# A nanobody against a Levilactobacillus PTS EIIA protein

## The starting design and how it sat

The starting design was a nanobody (VHH) against a PTS EIIA type-2 domain-containing protein from Levilactobacillus, possibly a single domain of it. All structures and binding outcomes here were computed, and none came from an assay.

Target: MNDVQGTQAILVKRHLTKQQLFKRVCQALGDQAVITEPEVAVAALEERERLAETLITERVAMPHCQSAVIKQSKVVLVNCKRFPITWDDVGHQVEGLVILLLAKDAPQDQLQRITDFVRQLADSDVADSLFEEEPTAADSIEI

Starting design: DVQLQASGGGSVQAGGSLRLSCVASQNIRSFKYTGWYRQVPGSQRERVALILGNSILYAGSVEGRFTISRDNAKNSIYLQMNNLKPEDSAVYYCRASSSGNYWGQGTQVTVSS

This is the structural model for those sequences.
């Protein structure tokens, strides 16, 4: 069994658009020195969103990017169940996000652990389970 | 219906170790996910560690100090807790999920400074 490592919990406490969510997440990780230039990371996430949908279940999306401004790869678990976010042009509301922020030079074993984790999310019960419980203030950033 | 029996809690000084055990009434390989949660009175329950197939997730506050594992032959899930801190004091619950969600009865962990 393989520890994914480096997960970050975020709790959404207000109504946000997708763009507002990306800005707040990247700023918070910038404040922790995980991202050197938050605005560049936001642009990378937005560019990926324009290429194809990132929904993985009816209520969970997996936005992702790889960028030189990401100093440490992170799996960010965003709980937005109380304040769902409109995720696409047809109005799908997401209750949870698995945001993958990948460093350009991440070790191959770390990339494999993240890939194995992502494969588990193909089961919608597994993906949805990540967001059933709100994280505590001790373990989360609130946005 | 699945029954989960949690044990191994107790009182330790900061820096100490405890090992929690959770025995399931059926084959734990049939579960989609299993894990440990904790709750301090007056607070919401929080996820501590989770096994999803071959993948493990830890809460940031316990990463590097706690280790979740399972023994399929004993239908058991374990939480090894090292370098314990007063903020780790809580009732710890094991959980298993398949088509339904099942919770152990909890075991108290108390860490004194």
């Amino acid at each position: 069994m393989n520890d994914v490592q480096g997960t970050q919990a975020i709790l959404v406490k207000r109504h946000l658009t997708k763009q507002q969510l990306f800005k707040r997440v990247c700023q918070a990780l910038g404040d922790q020195a995980v991202i050197t230039e938050p605005e560049v990371a936001v642009a990378a996430l937005e560019e990926r969103e324009r290429l194809a949908e990132t929904l993985i279940t009816e209520r969970v999306a997996m936005p992702h990017c790889q960028s030189a401004v990401i100093k440490q790869s992170k799996v960010v678990l965003v709980n937005c169940k109380r304040f769902p976010i409109t995720w696409d042009d047809v109005g799908h509301q997401v209750e949870g996000l698995v945001i993958l922020l990948l460093a350009k030079d991440a070790p191959q074993d770390q990339l494999q652990r993240i890939t194995d984790f992502v494969r588990q999310l193909a089961d919608s019960d597994v993906a949805d389970s990540l967001f059933e419980e709100e994280p505590t203030a001790a373990d989360s950033i609130e946005i | 219906d699945v029954q989960l029996q949690a044990s191994g809690g107790g009182s330790v000084q900061a820096g100490g170790s405890l090992r929690l055990s959770c025995v399931a009434s059926q084959n734990i390989r049939s579960f989609k996910y299993t894990g440990w949660y904790r709750q301090v009175p007056g607070s919401q329950r929080e996820r501590v560690a989770l096994i999803l197939g071959n993948s493990i997730l830890y809460a940031g506050s316990v990463e590097g100090r706690f280790t979740i594992s399972r023994d399929n032959a004993k239908n058991s899930i374990y939480l090894q807790m090292n370098n314990l801190k007063p903020e780790d004091s809580a009732v710890y619950y094991c959980r298993a999920s398949s088509s339904g969600n099942y919770w152990g009865q909890g075991t108290q962990v108390t860490v004194s400074s």

Numbering runs sequentially along each chain, without an antibody scheme.

The binder's CDR2 lay along the target's N-terminal loop, Met1 to Val4, and against its helical residues Phe117, Gln120 and Val126. Binder Lys32 in CDR1 formed salt bridges with target Asp123 and Asp125, and binder Arg95 in CDR3 paired with target Glu132. The framework reached target Leu130, Glu133, Thr136 and Asp139. Each variant was built on the running best and compared with it.

## CDR2, the N-terminal loop and Phe117

The I56T variant, set against the running best, was predicted to be an equivalent binder. Binder Ile56 had packed on target Met1 and made backbone-to-backbone hydrogen bonds with Asn2 and Val4. Threonine, also branched at the beta carbon, kept these and added a hydrogen bond to the backbone of target Asp3. That brought no clear gain, and Ile56 stayed.

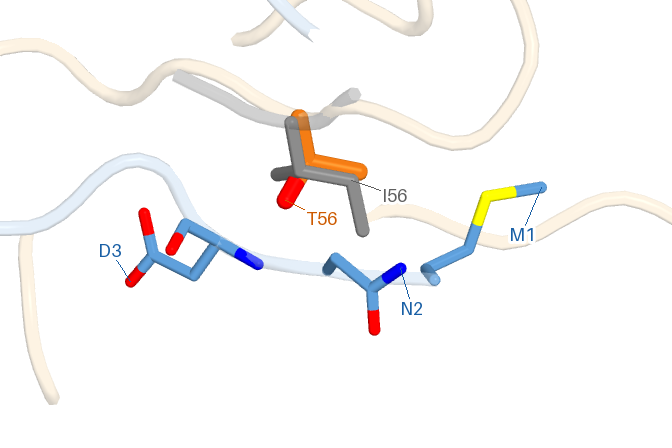
I56T beside target Met1, Asn2 and Asp3, with the old side chain gray, the new one orange and target residues blue. In every panel, a dashed line is a polar contact in that particular model; the text goes by what most predictions agree on, which may be fewer bonds.

With I56Y, the binder was predicted to grip the target far worse. No reliable pose emerged. A large ring may have been hard to fit beside target Met1 while keeping the two backbones paired.

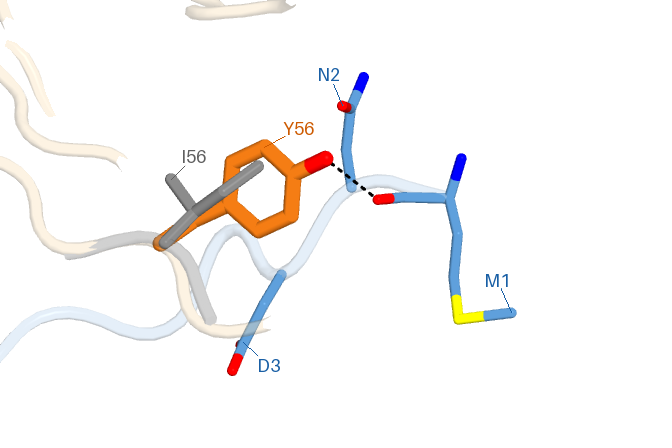
I56Y with target Met1, Asn2 and Asp3.

Predicted affinity after S55T was greatly reduced. Binder Ser55 had packed on target Phe117 and hydrogen-bonded to its backbone, whereas the threonine variant could not be placed with confidence. Threonine keeps the hydroxyl, so its extra methyl group probably crowded a tight spot.

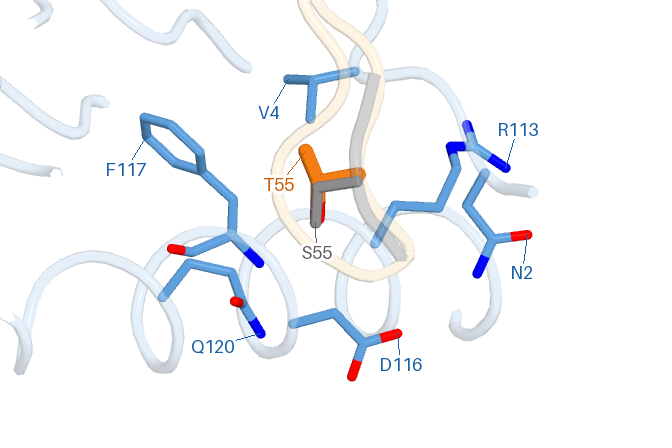
S55T with target Asp116, Phe117 and Gln120.

For Y33M/I51L/L57Q, the model expected binding to fall sharply. Binder Tyr33 had rested on target Ser129, Ile51 on Met1, and Leu57 on Val4 and Phe117. The variant had no dependable pose. A polar glutamine may have suited those nonpolar neighbors poorly, but no substitution could be singled out.

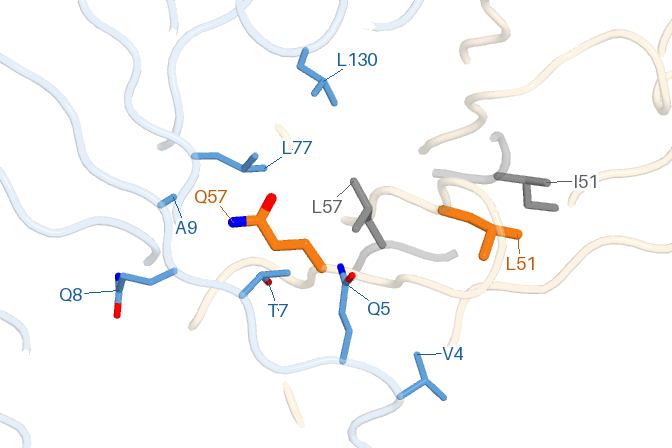
L57Q and I51L with target Val4, Thr7, Leu77 and Leu130.

## CDR3 near Glu132

The N101D variant was predicted to be a much weaker binder than the running best, and its placement was uncertain. Binder Asn101 had only grazed target Glu132. Repulsion between the acids was conceivable, but so marginal a contact did not explain the size of the loss.

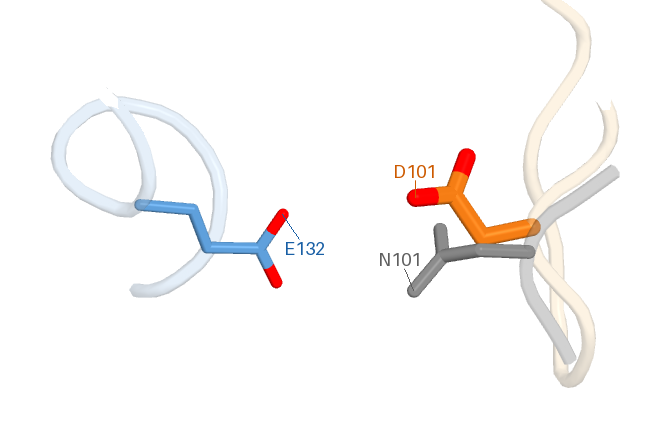
N101D with target Glu132.

## CDR1, CDR2 and the nonpolar surface

With Y33F/G53S/L57W, the modelled grip was far worse, and no convincing pose remained. Binder Tyr33 had contacted target Ser129, Gly53 had brushed Met1 and Gln120, and Leu57 had lain against Val4 and Phe117. Added bulk at 53 or 57 may have interfered, though the effects were not separated.

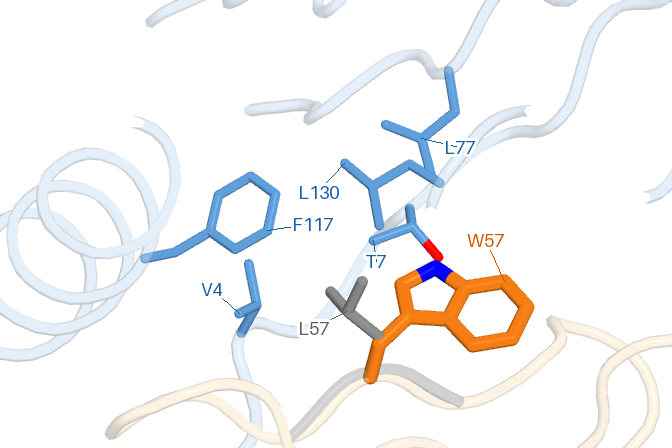
L57W, laid onto the earlier pose, with target Val4, Thr7, Leu77, Phe117 and Leu130.

Computed affinity after L57Y dropped steeply. This lone change to the binder leucine that met target Val4 and Phe117 left no trustworthy pose. Together with the glutamine and tryptophan variants, it suggested a preference for a medium-sized aliphatic side chain.

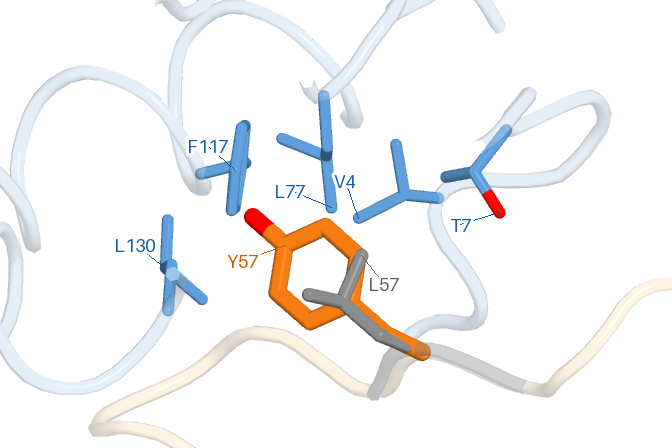
L57Y, laid onto the earlier pose, with target Val4, Thr7, Leu77, Phe117 and Leu130.

For I56F, binding was expected to fall a long way. The model could not settle on a pose to replace the one in which binder Ile56 met target Met1, Asn2 and Val4. Phenylalanine lacks tyrosine's hydroxyl, so ring bulk was the likelier problem in both variants.

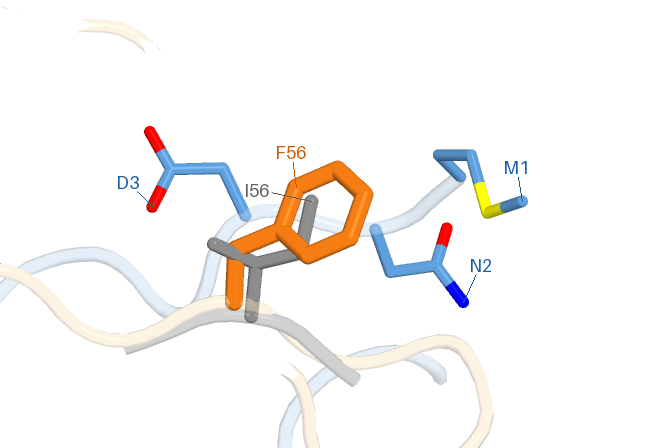
I56F with target Met1, Asn2 and Asp3.

The L52M variant was predicted to be a much stronger binder, and it became the running best. Binder Met52 packed on target Phe117, Gln120 and Val126, just as leucine had, while binder Glu46 lost its hydrogen bond to target Thr136. These contacts did not explain the gain. Methionine's flexible, unbranched chain may simply have fitted the patch more closely.

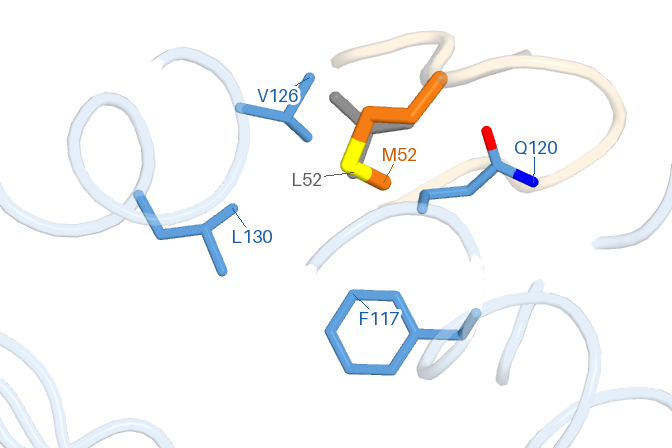
L52M with target Phe117, Gln120, Val126 and Leu130.

With Y33L/I51S/S55R, the binder was expected to grip far worse, and it lacked a credible pose. Binder Tyr33 had by then been packing on target Val126 as well as Ser129, with Ile51 on Met1 and Ser55 against Phe117. Arginine seemed unlikely to fit where threonine had fared badly, but the smaller residues at 33 and 51 could also have cost packing.

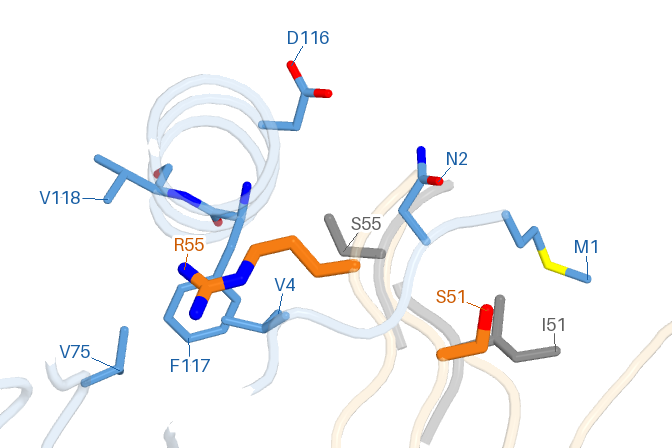
S55R and I51S, laid onto the earlier pose, with target Met1, Val4, Asp116 and Phe117.

Predicted affinity after Y33F/M52E/S55D was much lower, with no well-defined pose. The variant removed the hydroxyl from the binder ring on target Val126 and Ser129, and put acids at both 52 and 55, next to target Phe117. Burying charge there was a plausible cause, though not an isolated one.

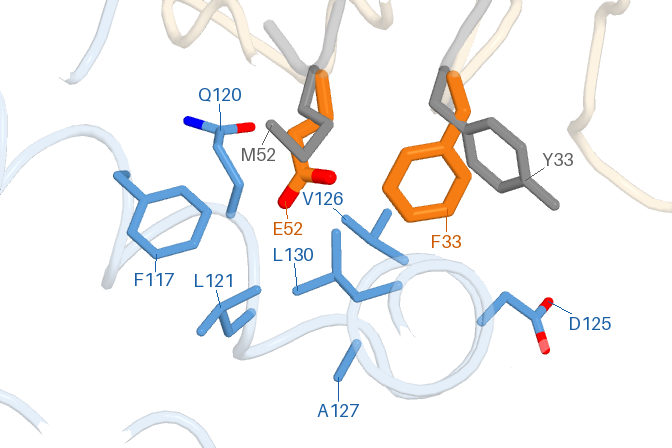
Y33F and M52E, laid onto the earlier pose, with target Phe117, Gln120, Asp125 and Val126.

## CDR1, CDR3 and the helix at Asp125

For S97R, the model expected binding to rise, and the variant became the running best. Binder Ser97 had made no lasting contact, whereas arginine packed on target Asp125 and formed a salt bridge with it. Binder Lys32 also gained packing on Asp125, while binder Leu57 lost its packing on target Val4. A long cationic side chain reaching this acidic patch probably accounted for the gain.

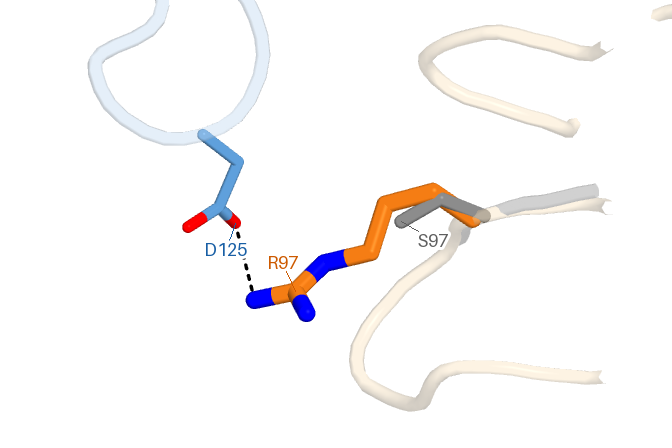
S97R with target Asp125.

The Y33F/T34M/N101D variant was predicted to be a stronger binder than the running best, and all three substitutions were carried forward. Binder Phe33 packed on target Val126 and Ser129 as tyrosine had. Positions 34 and 101 made no steady target contact before or after, so the contacts left the gain unexplained and no single change earned the credit. N101D had been very costly alone, which suggested that its effect depended on the surrounding sequence.

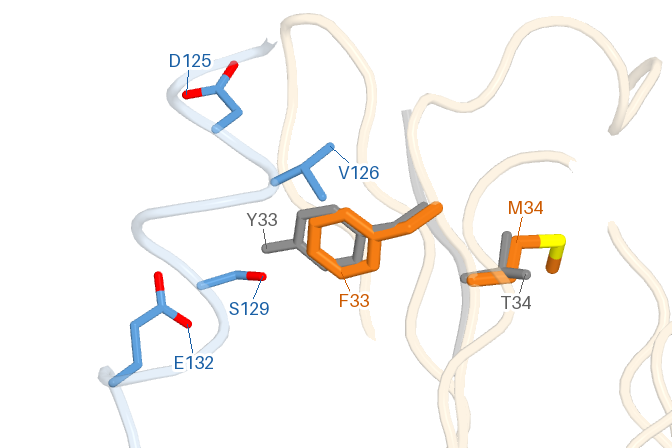
Y33F and T34M with target Asp125, Val126, Ser129 and Glu132.

With F33I/A59S/S98R, the predicted grip was worse. Binder Ile33 kept target Val126 but lost Ser129. Binder positions 59 and 98 still only skimmed target Asp139 and Asp125, respectively. Binder Arg97 gained a salt bridge with target Glu132 but lost its packing on Asp125. Binder Ile56 gained packing on target Asn2, and Arg45 lost a salt bridge with target Glu133. Removing the ring may have contributed, although that change was not tested alone.

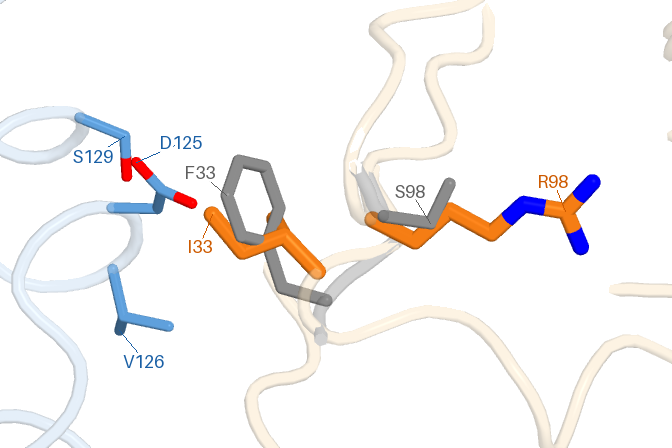
F33I and S98R with target Asp125, Val126 and Ser129.

## CDR2 at Gln120

Modelled affinity after M52L was greatly reduced. Binder Met52 had packed on target Phe117, Gln120 and Val126, and the reversion gave no reliable pose, even though leucine had made those contacts in the starting design. Both directions of the swap therefore favored methionine.

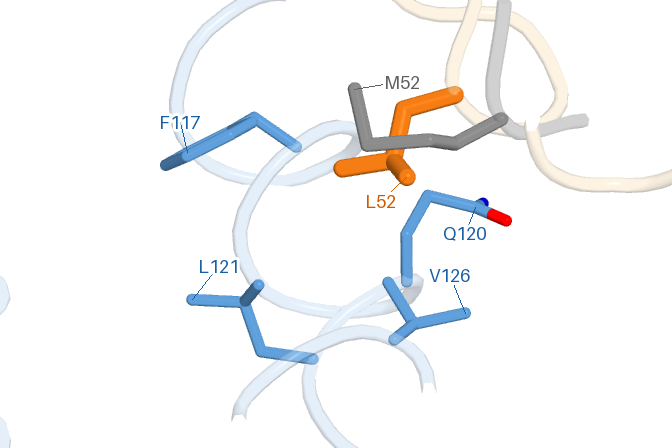
M52L with target Phe117, Gln120, Leu121 and Val126.

For M52E, the model expected binding to fall heavily, and it could not place the binder with confidence. Glutamate is close to methionine in length, so the likely problem was a charge against target Phe117 and Val126.

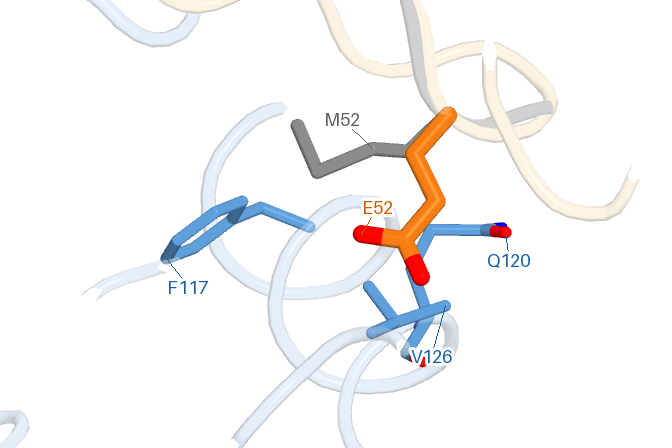
M52E, laid onto the earlier pose, with target Phe117, Gln120 and Val126.

The G53D variant was predicted to be a far weaker binder, with no settled pose. Binder Gly53 had made only glancing contact with target Gln120. As in the earlier variant containing serine here, a side chain may have crowded the site or strained the CDR2 turn.

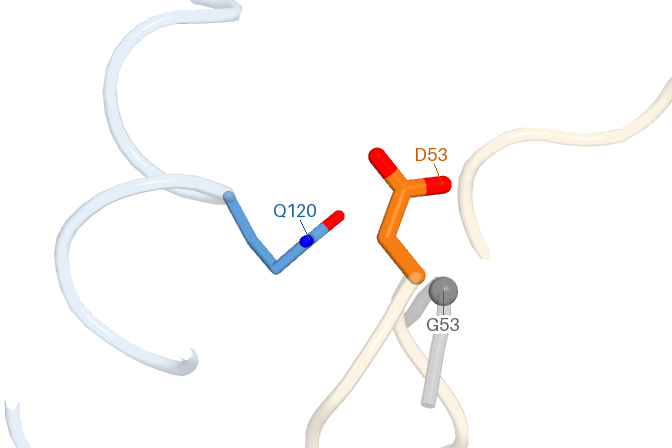
G53D, laid onto the earlier pose, with target Gln120.

## The whole interface

The best design overall carried Y33F/T34M/L52M/S97R/N101D. It was predicted to bind far better than the starting design, with a confidently modelled interface.

Final design: DVQLQASGGGSVQAGGSLRLSCVASQNIRSFKFMGWYRQVPGSQRERVALIMGNSILYAGSVEGRFTISRDNAKNSIYLQMNNLKPEDSAVYYCRARSSGDYWGQGTQVTVSS

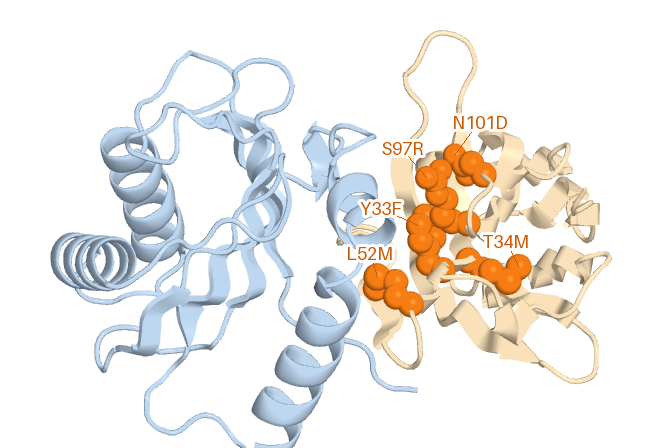
The final complex, with the target pale blue, the binder pale orange and side chains that differ from the start as orange spheres.

The predictions favored a closely fitted CDR2. Binder position 52 did best with flexible, nonpolar methionine against target Phe117, Gln120 and Val126, flanked by small Gly53 and Ser55. Position 56 accepted isoleucine or threonine, with its backbone paired to the target's N-terminal loop. Aliphatic residues remained at 51, on target Met1, and at 57, which finally packed on target Thr7 and Leu77.

Around that core, the favored design had an aromatic ring at 33 over target Val126 and Ser129, and cations facing the target's acids: Lys32 at Asp123 and Asp125, Arg97 at Asp125, Arg95 at Glu132 and Arg45 at Glu133. Of these cations, only Arg97 was tested on its own. The predictions argued against aromatic rings at 56 or 57, acids at 52 or 53, and anything larger than serine at 55.